Client: A cysteine sits on a helix at the site I want to bind, in the HPr domain-containing protein of Hungatella hathewayi.

The target sequence is: MMEREVICGLPAGIHARTAVELYCLAKKYSGTMTLEHEGVCSNLLSMLDIMRLNVACGDKVRLAIQSPEETMAMEAIVNYIQGGQL

My starting nanobody is: QVQLVESGGGLVQPGGSLRLSCAASGSVSTYLSMGWYRQAPGEQRESVASMDVLGTTTYADSVKGRFTISRDNAKNTVALQMNSLKPEDTAVYYCHAEYVERLELADYWGQGTQVTVSS

The predicted pose of the binder on its target:
């Protein structure tokens, strides 16, 4: 299992389009992937969970991944949340 | 509300090709996926091909290598190129789309277009 704290660099935060893109990115990997913000844990494989996130640009989030692909998944998802393009 | 309109169905000989097109109108800025399902008489509707917002494609095993899904973002259309058609591909083909609206997933379906592969 890998865990990292990430500062959100997405100008619009995580909602609407960025929430959909994050969901689709996470679905490329198997295992358990969660994002925590202000004590709320969200399953990245649940579109409803992600849509309920209230993450703005500059917010700190904690990403946890348990997967055979956890190194690749962590790199891809962290880069996206930090403001990388897909 | 999103409306989906299919075109391109028809009658073709075995081994032939057809290209289906689906145009989406209405609010289209936050789509999750678009794709194609098909249903033959007496059978359950089955997924054929889909493409999500990142461009990741999924195909049914029975069509892999013969069918290609593509999308034109400027025209908000999705197409299905069907090559090496077989009689077993005969079905009504439906465009399907998923959108995220007001914290809900919304599904939209086209009216369907008939594809018939026969001598």
């Amino acid at each position: 299992m890998m865990e990292r704290e990430v500062i959100c660099g997405l100008p619009a935060g995580i909602h609407a389009r960025t929430a959909v893109e994050l969901y689709c990115l996470a679905k490329k990997y198997s295992g358990t992937m969660t994002l925590e913000h202000e004590g709320v844990c969200s399953n990245l494989l649940s579109m409803l969970d992600i849509m309920r996130l209230n993450v703005a640009c500059g917010d700190k989030v904690r990403l946890a991944i348990q997967s055979p692909e956890e190194t690749m998944a962590m790199e891809a998802i962290v880069n996206y949340i930090q403001g990388g393009q897909l | 509300q999103v409306q989906l309109v299919e075109s391109g169905g028809g009658l073709v000989q075995p081994g032939g090709s057809l290209r289906l097109s689906c145009a989406a109108s209405g609010s289209v800025s936050t789509y999750l996926s678009m794709g194609w399902y098909r249903q033959a008489p007496g059978e359950q509707r089955e997924s054929v091909a889909s493409m999500d917002v990142l461009g990741t494609t999924t195909y049914a095993d029975s069509v892999k290598g013969r069918f290609t899904i593509s999308r034109d973002n400027a025209k908000n259309t999705v197409a299905l190129q069907m090559n090496s058609l077989k009689p077993e591909d005969t079905a009504v083909y439906y465009c399907h789309a998923e959108y995220v609206e007001r914290l809900e997933l919304a599904d939209y379906w086209g009216q369907g277009t008939q594809v018939t592969v026969s001598s």

Consultant: That is target Cys24, which the binder's CDR2 loop meets with Asp52, Val53 and Leu54. CDR1 lies against target Val20 and Tyr23, while CDR3 reaches target Val20, Met47 and Met51. Numbering is sequential along each chain, with no antibody scheme. Every structure and verdict here comes from computation, not from measured binding. Swaps are always in the binder, and each candidate is compared with the baseline, the best design so far.

Client: What happens with Thr30Val, Leu54Phe and Val100Leu?

Consultant: Thr30 touches target Val20; Leu54 touches target Glu21, Cys24, Leu25 and Leu86; Val100 touches target Val20, Met47 and Met51. The candidate is predicted to destabilize the complex greatly, and no reliable binding mode emerges. The larger side chains at 54 and 100 may crowd surfaces that are already covered.

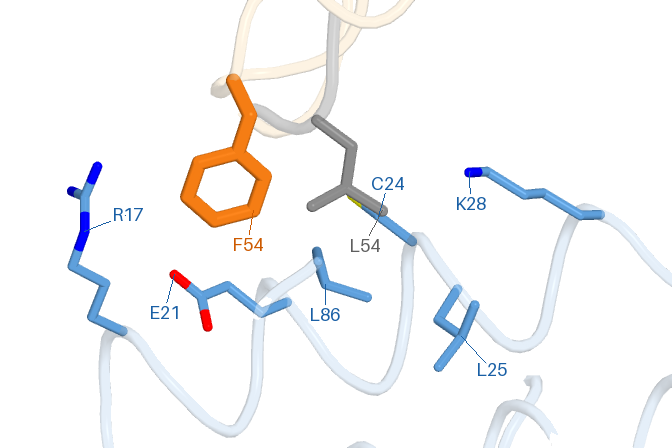
Leu54Phe near target Glu21, Cys24, Leu25 and Leu86, with the old side chain gray, the new one orange and target residues blue. Throughout, dashed lines are the polar contacts of just the one model drawn; a bond that most other predictions lack is treated as absent in the text.

Client: How about Leu32Ile with Asp52Asn?

Consultant: Leu32 rests on target Val20 and Tyr23, and Asp52 on target Cys24. Strong destabilization is predicted, with the binder's placement uncertain. Either the shifted branch at 32 or the lost charge at 52 could be responsible.

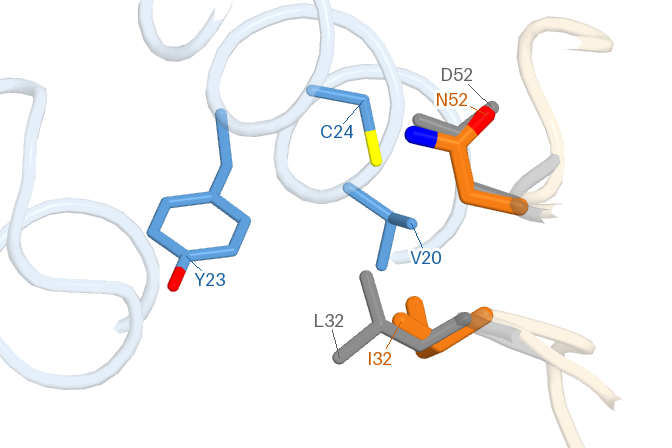
Leu32Ile and Asp52Asn, overlaid on the baseline pose, beside target Val20, Tyr23 and Cys24.

Client: And Thr30Val, Leu32Met and Glu104Leu?

Consultant: Thr30 and Leu32 share target Val20, while Glu104 in CDR3 has no steady partner. Together the swaps are predicted to destabilize the complex. The modelled arrangement is too uncertain to show why, but extra hydrophobic surface is apparently not enough.

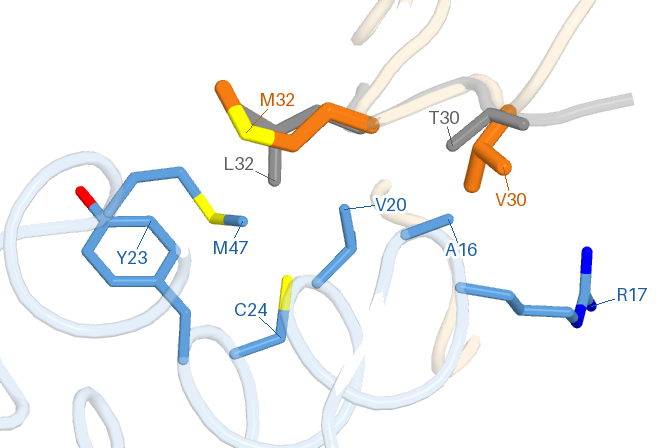
Thr30Val and Leu32Met near target Ala16, Val20, Tyr23 and Met47.

Client: What do Thr56Ser and Val100Phe do?

Consultant: Thr56 in CDR2 grazes target Lys28, and Val100 sits against target Val20 and both methionines. The prediction is a less stable complex, with no dependable pose. An aromatic ring may be too bulky for valine's place, though that swap is not isolated.

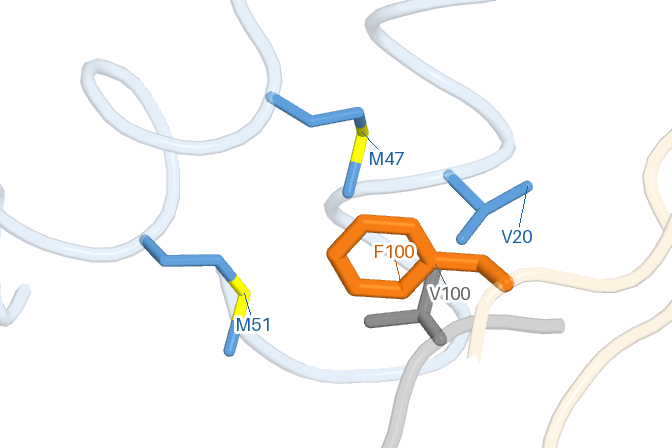
Val100Phe among target Val20, Met47 and Met51.

Client: Suppose CDR2 takes Val53Ala and Leu54Asp?

Consultant: Both original residues contact target Glu21 and Cys24, with Val53 also reaching target Val20, and Leu54 target Leu25 and Leu86. This pair is predicted to destabilize the complex severely, leaving no trustworthy pose. Alanine offers less packing surface, and aspartate probably puts a negative charge beside a glutamate and two leucines.

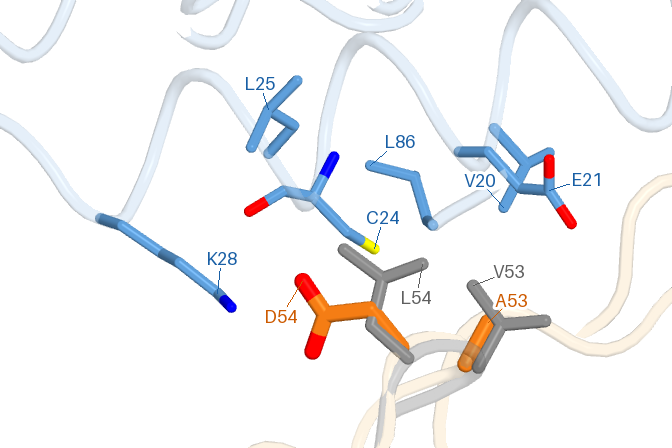
Val53Ala and Leu54Asp, overlaid on the baseline pose, near target Val20, Glu21, Cys24 and Leu25.

Client: What about Leu54Met with Leu103Phe?

Consultant: Leu54 covers the target patch around Cys24 and Leu25, and Leu103 in CDR3 leans on target Met51. A large loss of stability is predicted, and the binder cannot be placed with confidence. Both replacements remain hydrophobic, which suggests that shape matters too.

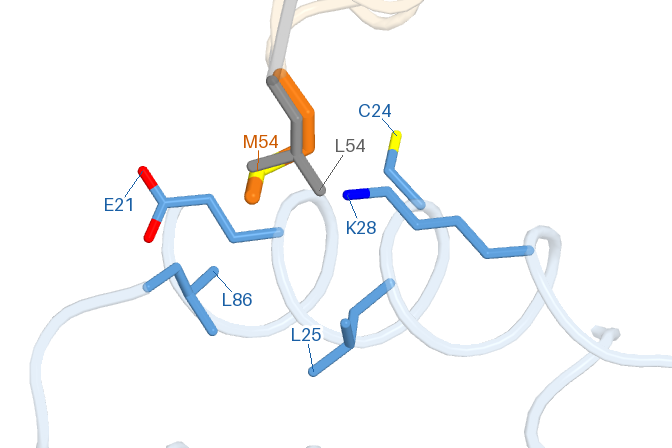
Leu54Met beside target Glu21, Cys24, Leu25 and Leu86.

Client: How do Leu32Trp, Leu103Tyr and Leu105Trp fare?

Consultant: Leu32 contacts target Val20 and Tyr23, Leu103 target Met51, and Leu105 target Met47. The trio is predicted to destabilize the complex sharply. No convincing pose results, perhaps because three large rings cannot fit where the leucines sit.

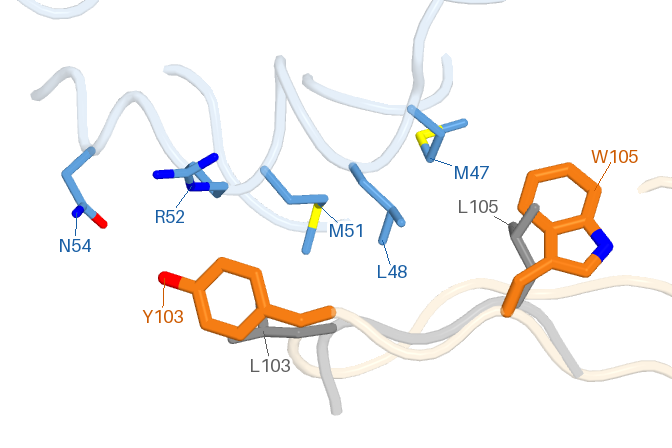
Leu103Tyr and Leu105Trp near target Met47, Leu48, Met51 and Arg52.

Client: And Leu32Val with Leu54Ile?

Consultant: Leu32 meets target Val20 and Tyr23, and Leu54 target Glu21, Cys24, Leu25 and Leu86. This candidate is predicted to stabilize the complex and becomes the baseline. Val32 keeps only Val20, while Ile54 keeps all the same partners, so the contacts do not explain the gain. Both new side chains branch next to the backbone, which restricts their motion and may lower the cost of settling against the helix.

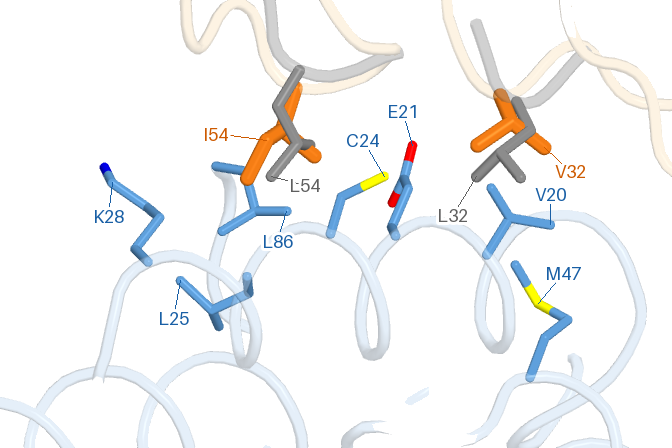
Leu32Val and Leu54Ile with target Val20, Glu21, Cys24, Leu25 and Leu86.

Client: From there, what do Asp52Tyr and Leu103Met do?

Consultant: Asp52 lies against target Cys24, and Leu103 against target Met51. The complex is predicted to be far less stable, with its geometry unresolved. Tyrosine may be too large beside the cysteine, but the pair cannot be separated here.

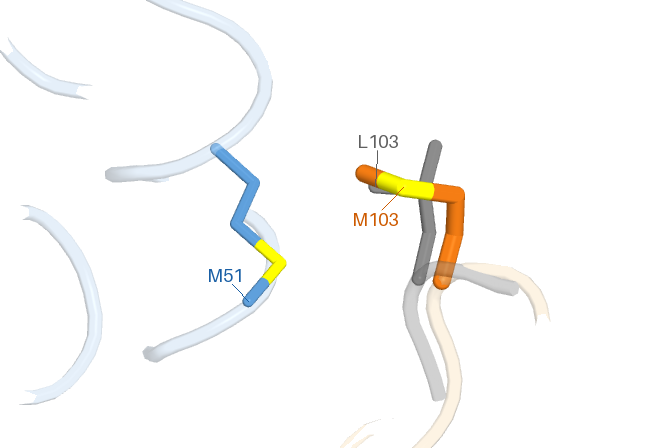
Leu103Met, overlaid on the baseline pose, beside target Met51.

Client: How about Thr30Gly and Ile54Val?

Consultant: Thr30 contacts target Val20, and Ile54 the patch around target Cys24. These swaps are predicted to destabilize the complex greatly, and no firm pose remains. Both remove packing atoms, and glycine may also loosen CDR1.

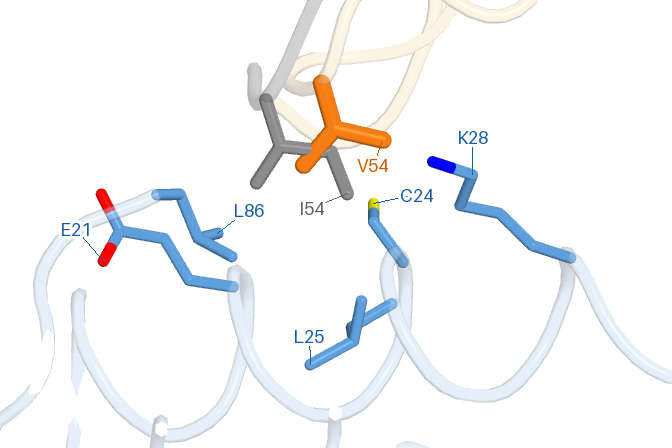
Ile54Val near target Glu21, Cys24, Leu25 and Leu86.

Client: What if Ile54Val comes with Leu103Glu?

Consultant: Ile54 spans target Glu21, Cys24, Leu25 and Leu86, while Leu103 rests on target Met51. Again a large destabilization is predicted. Val54 loses Glu21 and Leu25, and Glu103 only brushes target Leu48 and Met51, although Val32 picks up target Met47. Valine seems too short for its patch, and a carboxylate is probably a poor match for leucine and methionine.

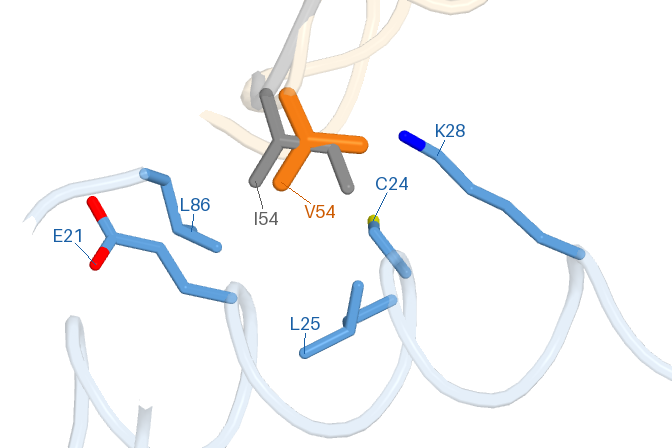
Ile54Val shown with target Glu21, Cys24, Leu25, Lys28 and Leu86.

Client: What about Thr30Leu with Arg102Ser?

Consultant: Thr30 touches target Val20, and Arg102 in CDR3 has no lasting contact. The pair is predicted to stabilize the complex greatly, and both swaps enter the baseline. Leu30 reaches target Ala16 as well as Val20, while Ser102 still has no steady partner. Elsewhere, Leu103 gains target Leu48, and Leu105 gains target Tyr23. Leucine plausibly extends the nonpolar contact, and removing arginine may let CDR3 settle closer, so neither gets sole credit.

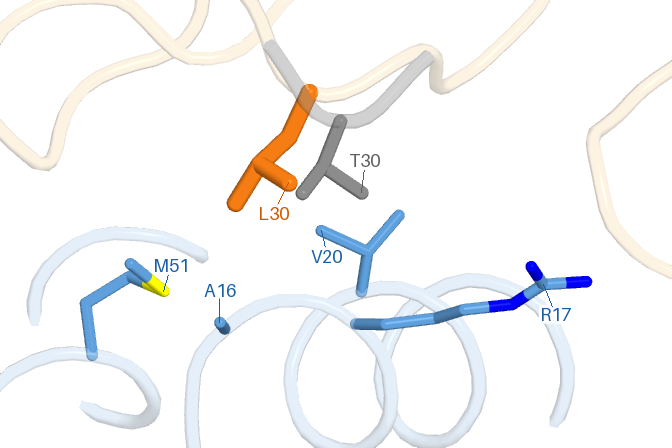
Thr30Leu near target Ala16, Arg17, Val20 and Met51.

Client: And Ser29Arg, Leu103Met and Leu105Ile?

Consultant: Ser29 in CDR1 has no regular partner; Leu103 now touches target Leu48 and Met51, and Leu105 target Tyr23 and Met47. A more stable complex is predicted, so all three carry forward. Met103 adds target Arg52, Ile105 keeps both partners, and Arg29 makes no steady contact. Methionine's longer, flexible chain may follow the helix farther, though the other swaps could contribute.

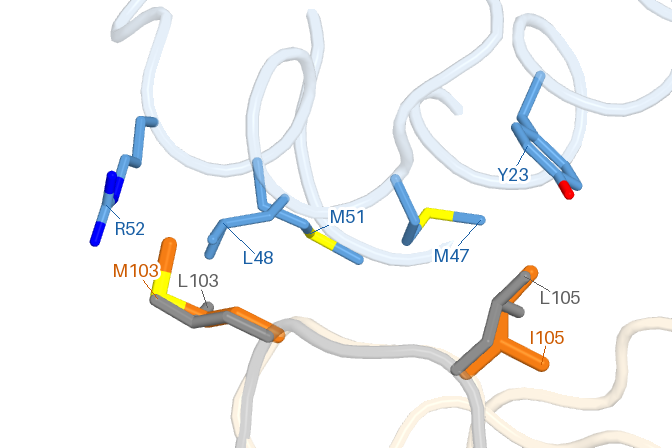
Leu103Met and Leu105Ile with target Tyr23, Met47, Leu48, Met51 and Arg52.

Client: What happens with Val32Asn and Asp52Phe?

Consultant: In this baseline, Val32 contacts target Val20 and Tyr23, and Asp52 target Cys24. The candidate is predicted to destabilize the complex severely and has no credible pose. A polar amide may suit the nonpolar surface poorly, and phenylalanine, like tyrosine earlier, may crowd the cysteine.

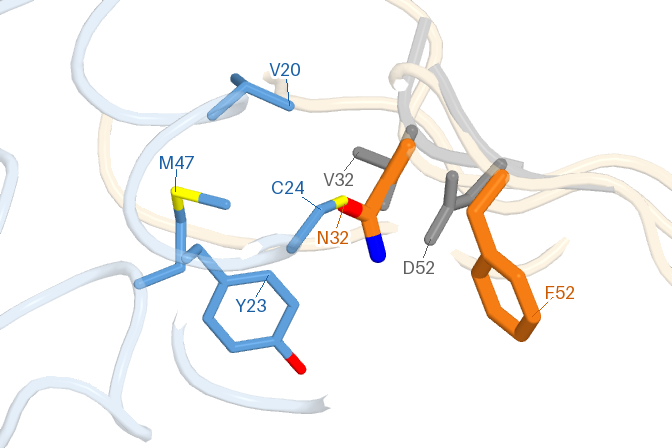
Val32Asn and Asp52Phe, overlaid on the baseline pose, near target Val20, Tyr23 and Cys24.

Client: How do Ile54Leu and Glu104Lys fare?

Consultant: Ile54 occupies the patch around target Cys24, and Glu104 now rests on target Leu48. These are predicted to destabilize the complex. Both replacements keep their partners, and binder Thr56 even gains packing and a hydrogen bond with target Lys28, so the contacts leave the loss unexplained. Leucine's shape or the reversed charge could be the cost.

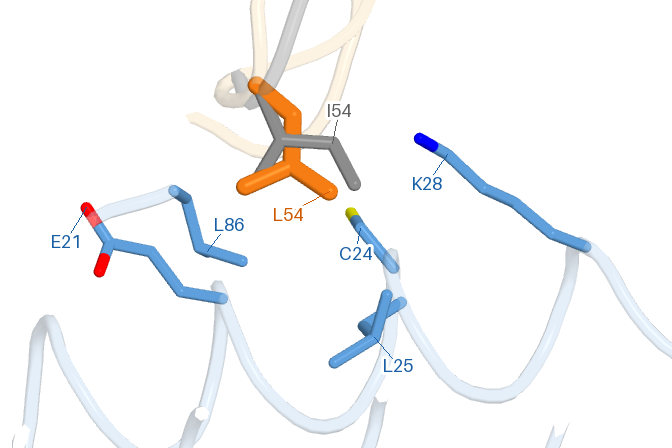
Ile54Leu beside target Glu21, Cys24, Leu25, Lys28 and Leu86.

Client: What about Leu30Ile with Met103Leu?

Consultant: Leu30 covers target Ala16 and Val20, and Met103 target Leu48, Met51 and Arg52. Stability is predicted to fall. Ile30 retains its partners, but Leu103 loses Arg52, and Val32 loses target Tyr23. That fits the idea that methionine's reach helps, without clearing the swap at 30.

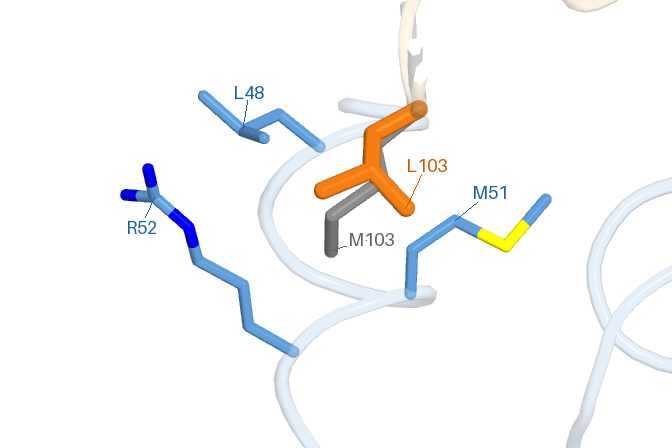
Met103Leu near target Leu48, Met51 and Arg52.

Client: And Arg29Ser, Val32Leu and Ile54Leu?

Consultant: Arg29 has no steady partner, Val32 meets target Val20 and Tyr23, and Ile54 the target's Cys24 patch. Restoring these starting residues is predicted to destabilize the complex greatly, and the pose becomes unreliable. This agrees with the earlier preference for Val32 and Ile54 as a pair, although an indirect role for Arg29 remains possible.

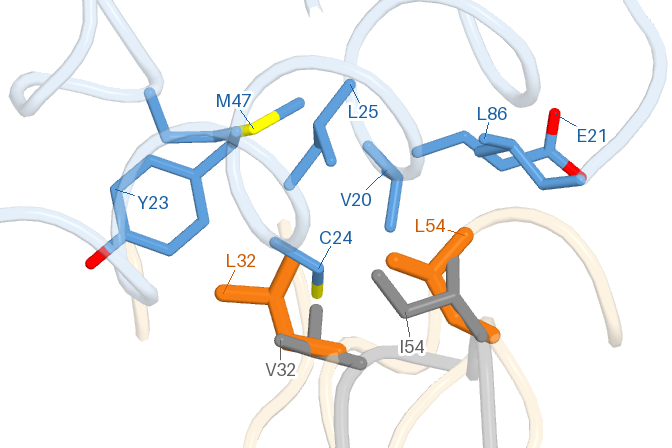
Val32Leu and Ile54Leu with target Val20, Tyr23, Cys24, Leu25 and Leu86.

Client: What do Leu30Thr, Met103Leu and Ile105Leu do?

Consultant: Leu30 touches target Ala16 and Val20; Met103 target Leu48, Met51 and Arg52; Ile105 target Tyr23 and Met47. The prediction is a strongly destabilized complex. Thr30 trades Ala16 for target Arg17, Leu103 loses Arg52, and Leu105 loses Met47 while only skimming Tyr23. Poorer nonpolar packing in two loops is the likely cause.

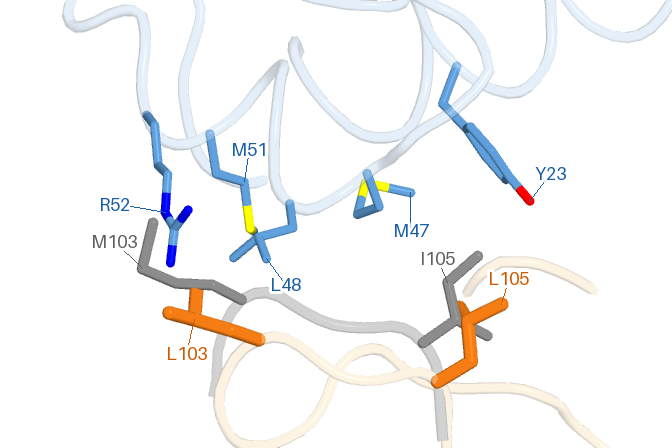
Met103Leu and Ile105Leu near target Tyr23, Met47, Leu48, Met51 and Arg52.

Client: How about Leu30Ile with Ile54Leu?

Consultant: Leu30 lies on target Ala16 and Val20, and Ile54 on target Glu21, Cys24, Leu25 and Leu86. The exchange is predicted to destabilize the complex. Both positions keep their partners, while Thr56 gains target Lys28 and Val32 loses target Tyr23. Since leucine and isoleucine are isomers, the likely difference is where each side chain branches.

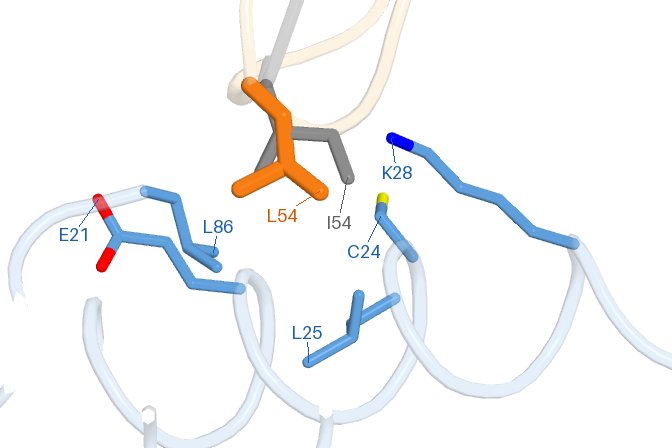
Ile54Leu among target Glu21, Cys24, Leu25, Lys28 and Leu86.

Client: Which design comes out best overall?

Consultant: The one carrying Ser29Arg, Thr30Leu, Leu32Val, Leu54Ile, Arg102Ser, Leu103Met and Leu105Ile. Together these are predicted to stabilize the complex greatly relative to the start, and the interface is modelled with confidence.

Its sequence is: QVQLVESGGGLVQPGGSLRLSCAASGSVRLYVSMGWYRQAPGEQRESVASMDVIGTTTYADSVKGRFTISRDNAKNTVALQMNSLKPEDTAVYYCHAEYVESMEIADYWGQGTQVTVSS

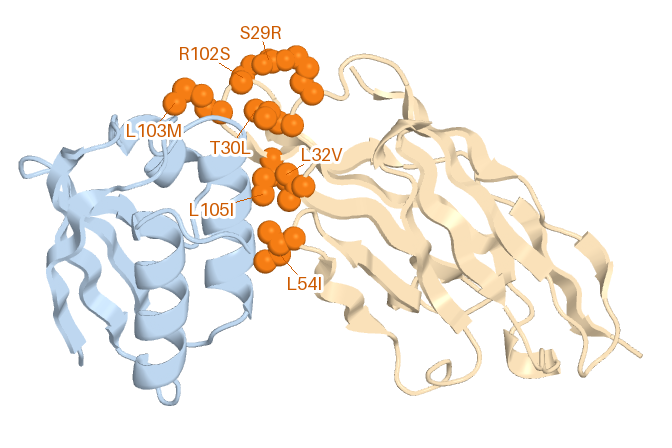
The whole final complex, with the target pale blue, the binder pale orange and side chains that differ from the start as orange spheres.

Client: So what does this target want from a binder?

Consultant: The predictions favor closely fitted, nonaromatic hydrophobic side chains on all three loops. In CDR1, that means leucine at 30 over target Ala16 and Val20, and compact valine at 32 against target Val20 and Tyr23. In CDR2, they favor keeping Asp52 and Val53 beside target Cys24, with isoleucine at 54 extending to target Glu21, Leu25 and Leu86. In CDR3, Val100 and Ile105 share target Met47, Glu104 rests on target Leu48, and the long Met103 runs along target Leu48, Met51 and Arg52.

They disfavor candidates that put aromatic rings at these contact positions, shorten 54, or introduce polar or charged groups at 32, 54 or 103. Even leucine and isoleucine should not be assumed interchangeable. Because every candidate combines swaps, each preference at a single position remains an inference.